Student: The target is a glutathione transferase from rosids: MGHQYGKKGEELVFWNSQKQAVVSNWIDVEDHKFEPPALELISELLTKPRNGLAPDLAVVAKAEAQLAKVLDVYEARLAEFKYLAADNYTIADVLHLPNLQALMETPAKKLIESRARVSAWCSEILARPAWAKVVEMKLKAHA

The starting minibinder is: SRRRLKRRITMISMKFPLEEKGPSRLMIYALELESGIIFVFAEYEYDPDDPDAVDATYEIFNDDDEDIEPDFSEEELEEIIEKIQ

Predicted structure:
């Protein structure tokens, strides 16, 4: 397969419409279902403690319940496909990386670790060398 | 449409939340091409006395071979940078 880059490339925006529709659905799931409880947990369990503030445990419990429901959907999906949108790695998986990286540094990692397919998926995508390079570059820029 | 083009930009991952440090802001973008996924690591430096004066540097690398930079034409690089704006 091939493609051409260009400023007027409608094909650049709508490459392979059928594949794009499935990928777009899972991007929407990440944006609207996964990210909100994930960001809440990261804020309460990582960001606030680093700034000397205690987590609000009621907020944590609610966000954990919300995220657990999302991860149950992911667990079922990953029984049918190797990755969220397809049997190959796509941008829909990539969009989870920053929040998964942060969540695995918190007690909320239990929600991921308790789900075998979600856990394997999370471990695999976080271990990809290009993502490790991103993490390294972020650390060097802060140093 | 006699043949498929070699490369496409299909999706752009908007900013990963990174901590700001001093006068700079760090962003990571991911683009899905037919050939695979690429990352664009961007560092934006702004002048506190002139917020419109922003210097940007970019590093682009493949998801599946981070040691070999993608070979993009100037036009392709311009399109990538425009898409992440």
């Amino acid at each position: 397969m091939g493609h051409q880059y260009g400023k007027k490339g409608e094909e650049l925006v709508f490459w392979n419409s059928q594949k794009q529709a499935v990928v777009s659905n899972w991007i929407d799931v990440e944006d609207h279902k996964f990210e909100p409880p994930a960001l809440e947990l990261i804020s309460e369990l990582l960001t606030k403690p680093r700034n000397g503030l205690a987590p609000d445990l009621a907020v944590v419990a609610k966000a954990e319940a919300q995220l657990a429901k999302v991860l149950d959907v992911y667990e079922a999906r990953l029984a049918e496909f190797k990755y969220l949108a397809a049997d190959n790695y796509t941008i829909a998986d990539v969009l989870h990386l920053p929040n998964l990286q942060a969540l695995m540094e918190t007690p909320a990692k239990k929600l991921i670790e308790s789900r075998a397919r979600v856990s394997a998926w999370c471990s695999e995508i976080l271990a990809r060398p290009a993502w490790a390079k991103v993490v390294e570059m972020k650390l060097k820029a802060h140093a | 449409s006699r043949r498929r083009l070699k490369r496409r930009i299909t999706m752009i991952s908007m900013k990963f939340p990174l901590e700001e440090k001093g006068p700079s802001r760090l962003m990571i973008y991911a683009l899905e091409l037919e050939s695979g996924i690429i990352f664009v690591f961007a560092e934006y430096e702004y002048d506190p006395d002139d917020p419109d004066a922003v210097d940007a540097t970019y590093e682009i690398f493949n998801d599946d071979d981070e040691d070999i930079e993608p070979d993009f034409s100037e036009e392709e690089l311009e399109e990538i940078i425009e898409k992440i704006q």

How does it sit?

Tutor: Every structure and outcome here is a computed prediction, untested by experiment. The binder lays its strands across the target's helices. Its F16 rests on target P98 and W131, its L18 on K138, and its I37, F39 and F61 cover a patch around V94, A130 and V134. Binder E59 and D63 form salt bridges with target K133 and R128. This design is our first reference, and any variant that beats the reference replaces it.

Student: I'm tempted to drop L to F at position 26 with F to D at position 39. Would I miss a better binder?

Tutor: No, predicted binding declines sharply, and no reliable pose emerges. Binder L26 lay against target A141, and F39 against V94, A130 and V134. Burying a charge in that nonpolar patch is probably costly, though either mutation could contribute.

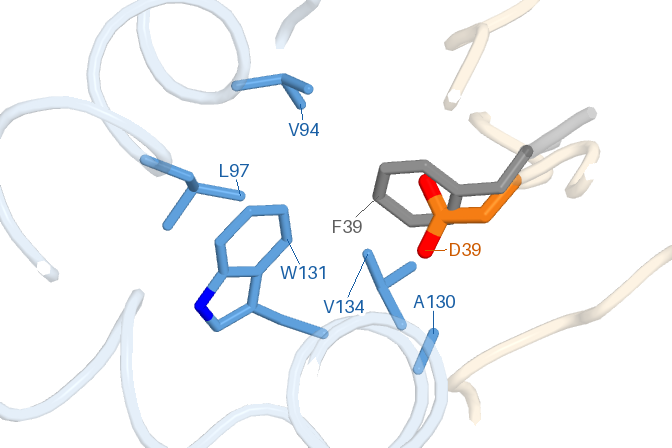
F to D at position 39, with the variant laid onto the earlier pose near target V94, A130 and V134; old side chains are gray, new ones orange and target residues blue. Only one of the repeated predictions is pictured each time, with dashes for its possible hydrogen bonds; some don't hold up in repeat predictions, and the text doesn't count them.

Student: With E to Q at position 32 and E to D at position 76, is binding tighter or looser?

Tutor: Tighter, by prediction, so this becomes the reference. Binder E32 touched target T90 and I91. In a shifted pose, Q32 meets W15 and I91 and hydrogen-bonds to the I91 backbone. Binder position 76, in a helix, has no lasting contact, so the amide is the likelier contributor.

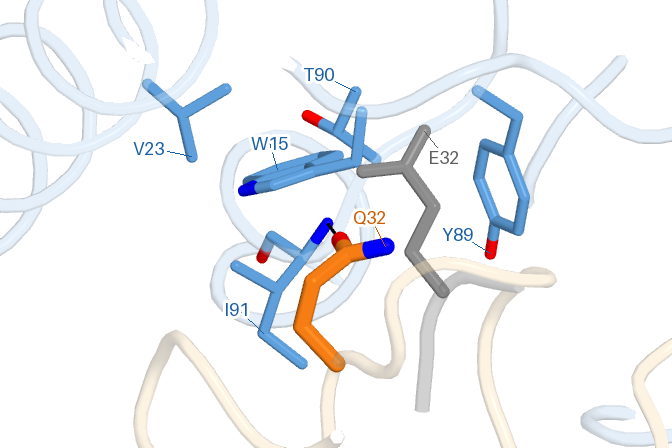
E to Q at position 32, beside target W15, T90 and I91.

Student: Should I expect a boost from Q to E at position 32 with D to E at position 67?

Tutor: No, expect about the same binding, so the reference stays. Binder E32 keeps the bond to target I91 and trades W15 for T90, while position 67 loses its salt bridge to K133. That casts doubt on the amide alone explaining the previous gain.

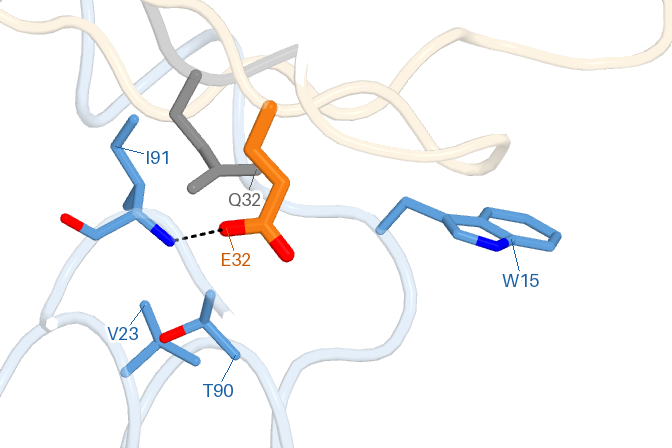
Q to E at position 32, near target W15, T90 and I91.

Student: Would F to Y at position 16 with F to H at position 41 change binding?

Tutor: Yes, it is predicted to be stronger, and both carry forward. Binder Y16 touches target P98, W131, V134 and K138 just as F16 did, and H41 keeps M137. The binder's P17 backbone gains a hydrogen bond to K138. More polar rings may suit this partly exposed surface, but the contacts don't settle why.

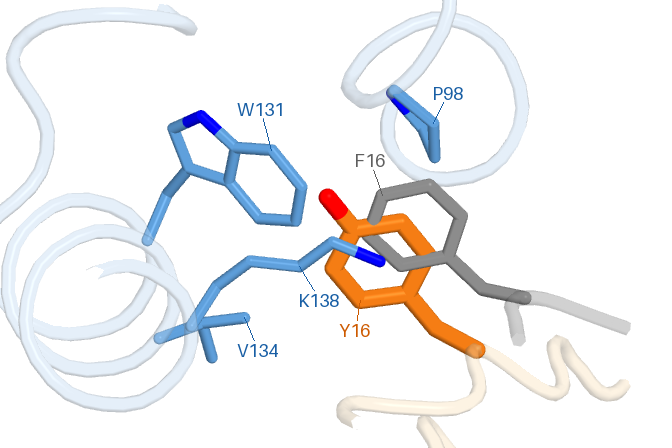
F to Y at position 16, among target P98, W131, V134 and K138.

Student: Would I miss a better binder by dropping D to V at position 63 with D to H at position 71?

Tutor: No, modelled binding falls steeply. Binder D63, in a loop, made a salt bridge with target R128 and a hydrogen bond to the A130 backbone. Valine only leans on Y89 and A130, and the pose moves. Binder position 71 makes no steady contact, so I suspect the lost polar bonds.

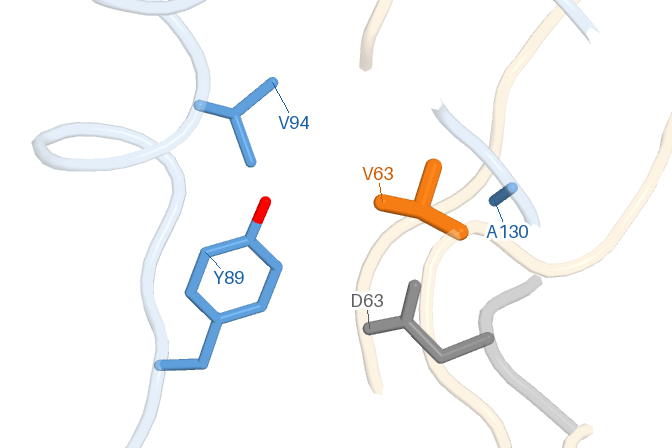
D to V at position 63, with the old binder laid onto the new pose near target Y89, V94 and A130.

Student: Does P to E at position 17 with I to L at position 28 bind more tightly or more loosely?

Tutor: More loosely, as modelled. Binder position 17 loses its backbone bond to target K138, while L28 touches V134 as isoleucine did. The pose shifts, and binder I37 leaves target I91. Leucine might support the strand less well, but the two mutations can't be separated.

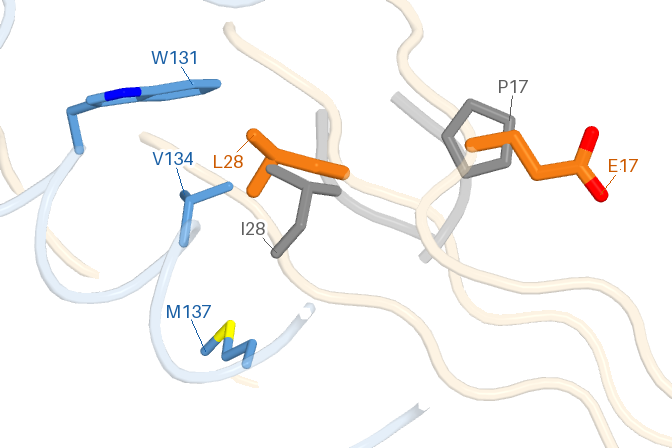
I to L at position 28 and P to E at position 17, with target W131, V134 and M137.

Student: Should S to P at position 13 with D to G at position 65 boost binding?

Tutor: Yes, a boost is predicted, giving a new reference. Binder position 13 only grazes target L95 before and after. D65 had no stable contact, whereas the G65 backbone hydrogen-bonds to target K133, and binder D63 gains a backbone bond with A130. Glycine's flexibility may let this loop settle, and proline may stiffen the other.

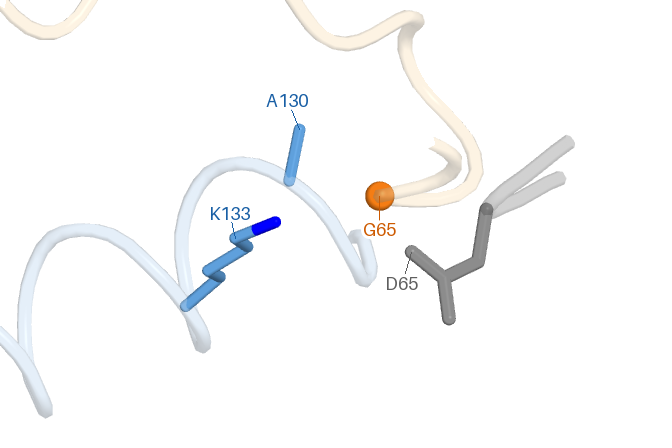
D to G at position 65, beside target A130 and K133.

Student: Would E to D at position 19 with Q to L at position 32 bind any differently?

Tutor: Yes, more weakly in the prediction. Binder L32 still touches target I91 but loses W15, T90 and the hydrogen bond, which its side chain cannot make. Binder position 19 gives up only glancing contact with A141 and H142, so the polar group at 32 looks the greater loss.

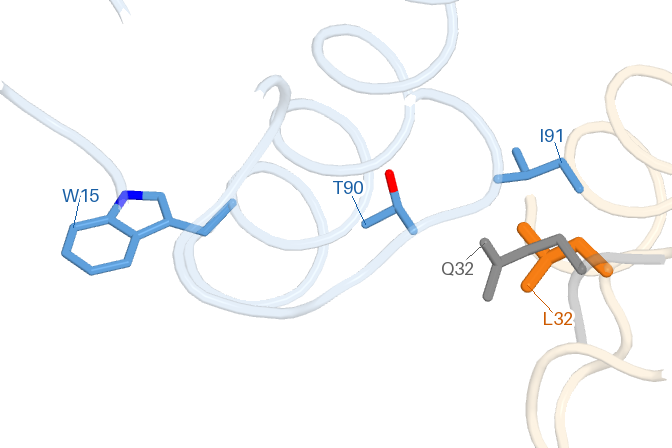
Q to L at position 32, near target W15, T90 and I91.

Student: Suppose I drop R to Y at position 2 with Q to W at position 32. Am I missing an improvement?

Tutor: No, computed binding declines. Binder position 2 stays clear of the target. W32 reaches target W15, Q20, V23 and I91, but the hydrogen bond goes, and binder M11 and I37 both lose I91. The large ring seems to crowd out its neighbours.

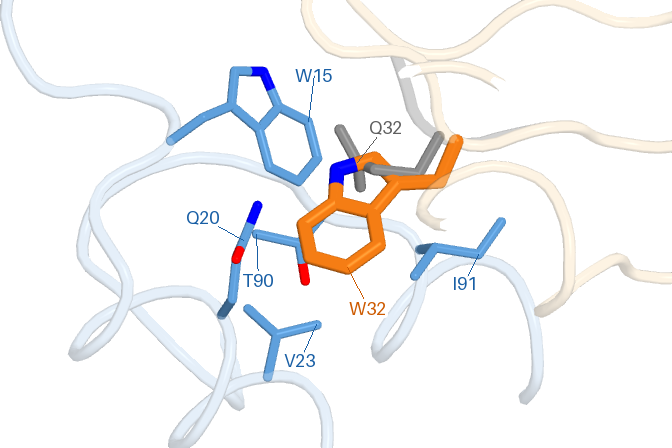
Q to W at position 32, among target W15, Q20, V23, T90 and I91.

Student: Is binding tighter or looser with P to L at position 17 and L to R at position 18?

Tutor: Looser, the prediction says. Binder P17 bonded through its backbone to target K138, and L18 nestled against M137 and K138. Neither replacement holds a contact, and the pose shifts. Arginine plausibly fits poorly beside a methionine and a positive lysine.

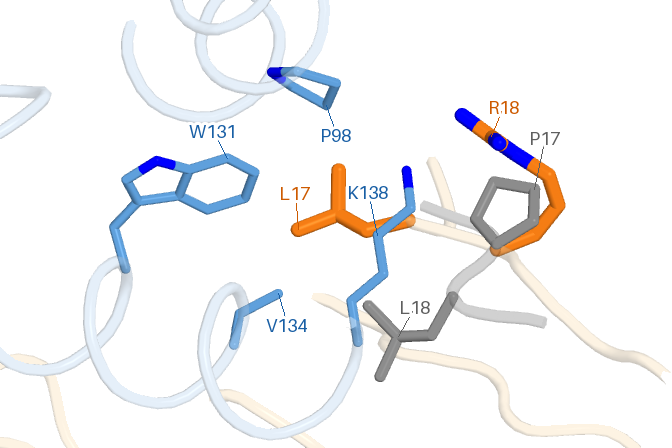
L to R at position 18 and P to L at position 17, with the old binder laid onto the new pose near target V134 and K138.

Student: Should I expect a boost from F to N at position 39 with N to Y at position 62?

Tutor: No, expect a large decline. Binder F39 sat against target A130, which N39 scarcely reaches, and Y62 merely brushes E10 and A130. As the pose moves, binder M14 loses target P98. Even an uncharged replacement at 39 accompanies a big loss, suggesting its nonpolar bulk matters.

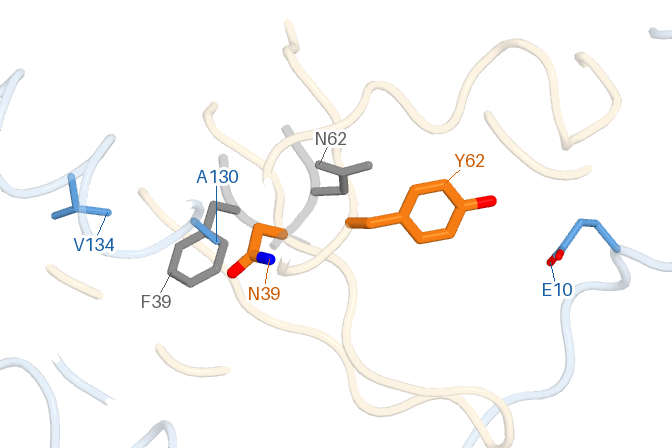
F to N at position 39 and N to Y at position 62, with target E10, A130 and V134.

Student: Would binding change with M to G at position 11, P to E at position 17, E to S at position 19 and P to N at position 23?

Tutor: Yes, it is computed to be stronger, and all four enter the reference. Binder M11 covered target Q20, V23 and I91, while G11 just skims I27. In the shifted pose, binder T10 takes over V23, and K21 bonds to the A141 backbone. Binder E17 keeps the backbone bond to K138, so glutamate needn't break it. The binder's S19 stays marginal and its N23 makes no steady contact. No single mutation can take the credit.

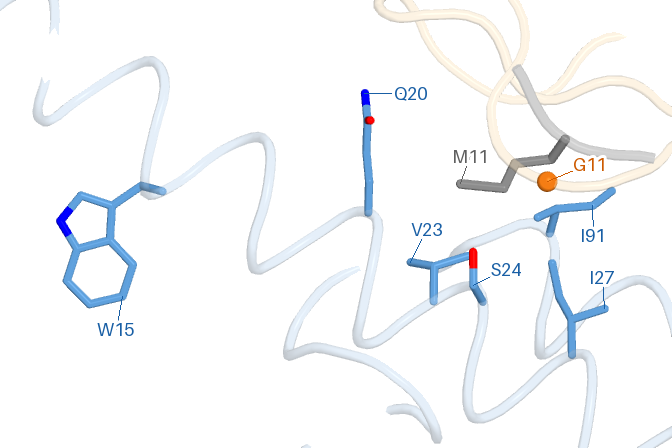
M to G at position 11, near target Q20, V23, I27 and I91.

Student: I'm tempted to drop K to L at position 21 with D to N at position 64. Would that cost me a better binder?

Tutor: No, predicted binding is about the same, and the reference stands. Binder L21 loses the hydrogen bond to target A141, and N64 grazes P129 and A130 as aspartate did. That bond appears dispensable.

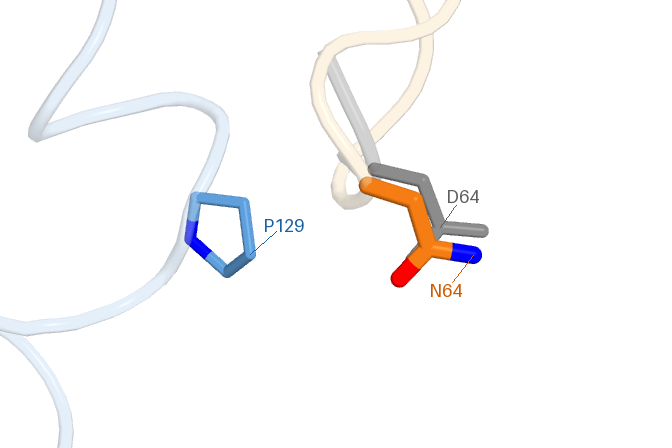
D to N at position 64, beside target P129.

Student: Does M to I at position 14 with Y to F at position 16 tighten or loosen binding?

Tutor: It loosens predicted binding. Binder M14 spanned target V94, L95, P98 and W131, whereas I14 gains I91 but loses P98 and W131. Binder F16 touches only V94 and P98, losing W131, V134 and K138. Methionine's long, flexible chain may reach where branched isoleucine cannot, though both mutations pull away from W131.

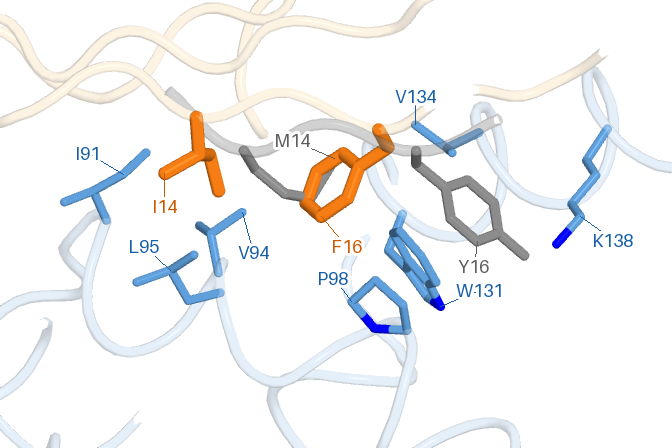
M to I at position 14 and Y to F at position 16, with target V94, L95, P98 and W131.

Student: Should I expect a boost from Y to F at position 16, L to P at position 18, S to E at position 19 and D to E at position 63?

Tutor: No, expect much weaker binding. Binder P18 loses target M137, K138 and a backbone bond to H142, and F16 loses V134 and K138. That happens although binder E19 gains a salt bridge with K138 and E63 keeps aspartate's contacts. Proline lacks a backbone NH and can distort a strand, so it is my main suspect.

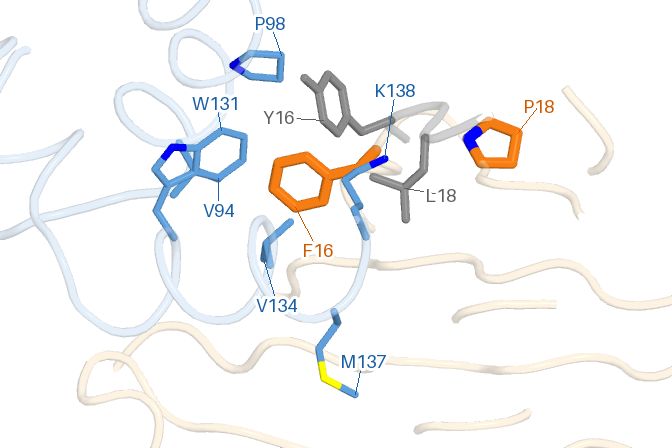
Y to F at position 16 and L to P at position 18, with target W131, V134, M137 and K138.

Student: Would T to I at position 10, I to V at position 12, Y to K at position 16 and S to T at position 24 alter binding?

Tutor: No, essentially no change is predicted, so we keep the reference. Binder K16 retains only target P98, V12 keeps L95 but loses I27, and T24 stays out of contact. Binder I10 moves from V23 to W15 and Q20, and E59 regains its salt bridge with K133. Those gains may offset the losses, and a ring at 16 seems not to be essential.

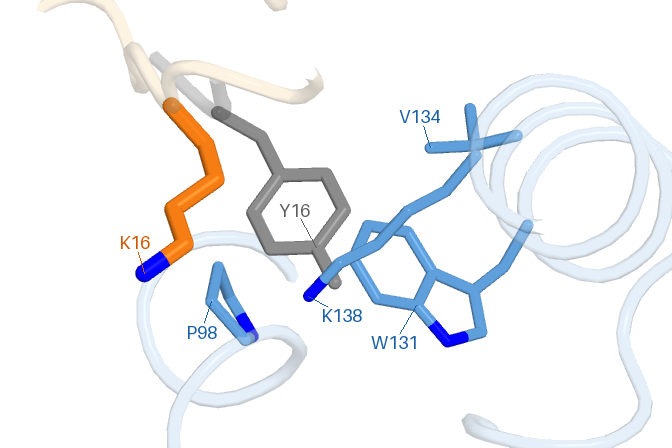
Y to K at position 16, near target P98, W131, V134 and K138.

Student: If I drop P to R at position 13 with L to Q at position 18, do I miss a better binder?

Tutor: No, computed binding drops sharply. Binder R13 loses a faint contact with target L95, and Q18 loses all of leucine's contacts as the pose shifts. Glutamine is near leucine in size, which suggests that nonpolar character counts here.

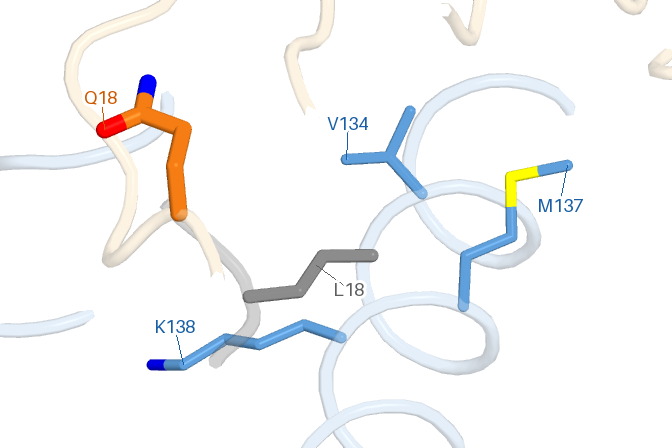
L to Q at position 18, near target V134, M137 and K138.

Student: Does Y to W at position 16 with E to S at position 82 bind more tightly or more loosely?

Tutor: More loosely, by prediction. Binder W16 keeps target P98, W131 and V134 but loses K138, and binder M14 loses W131. Binder position 82 is in a helix with no steady contact, so I infer that the bigger ring disturbs the local fit.

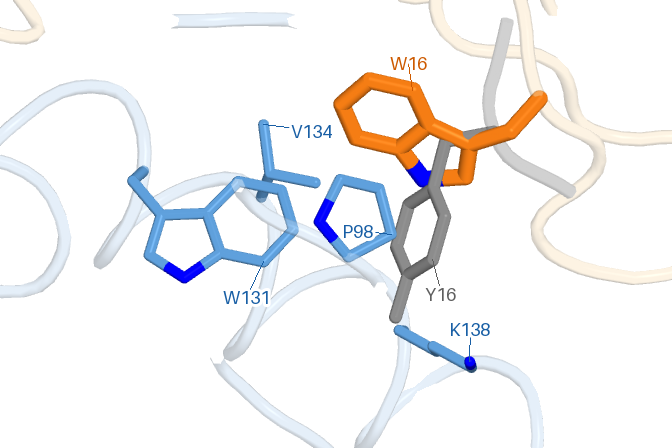
Y to W at position 16, among target P98, W131, V134 and K138.

Student: Should L to K at position 18 with K to A at position 21 boost binding?

Tutor: No, expect a steep decline. Binder K18 loses target M137, K138 and H142, A21 loses the bond to A141, and the pose moves. That bond was lost earlier without evident cost, so replacing leucine is the likelier cause.

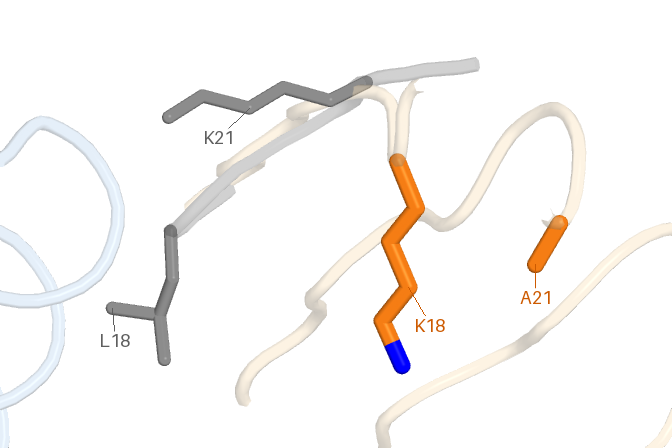
L to K at position 18 and K to A at position 21, with the old binder laid onto the new pose and no target residue close enough to draw.

Student: Which design comes out best overall?

Tutor: The reference that introduced G11, E17, S19 and N23, which also carries P13, Y16, Q32, H41, G65 and D76. Its interface is confidently modelled, and it is predicted to bind far better than the start: SRRRLKRRITGIPMKYELSEKGNSRLMIYALQLESGIIFVHAEYEYDPDDPDAVDATYEIFNDDGEDIEPDFSEEDLEEIIEKIQ

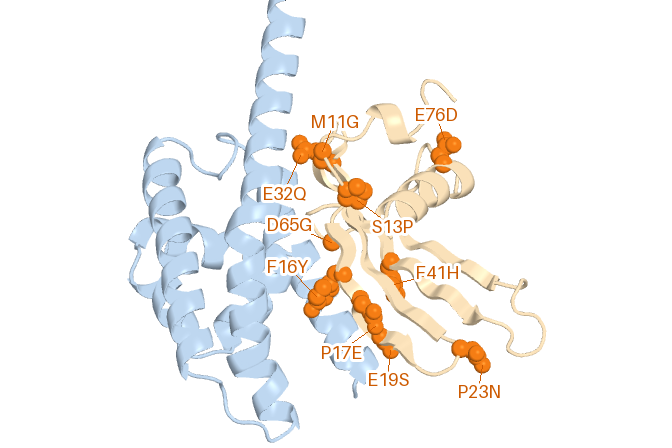
The whole final complex, with the target pale blue, the binder pale orange and side chains that differ from the start as orange spheres.

Student: So what does this target want from a binder?

Tutor: The predictions favor strands that lay nonpolar side chains across its helices. That means binder M14 over target V94, L95, P98 and W131, L18 against M137 and K138, and I37, F39 and F61 across the surface from I91 to M137. Tyrosine suits binder position 16, although lysine is tolerated alongside other mutations.

Around that core, they favor glutamine or glutamate at binder position 32 to bond with the target I91 backbone, an acid at 63 facing R128, and glycine at 65 near K133. They disfavor polar residues at 18 or 39, proline at 18, leucine or tryptophan at 32, tryptophan at 16 and valine at 63. Since the mutations come in groups, these preferences are inferences, firmest for L18 and F39, where every variant with a replacement fares worse.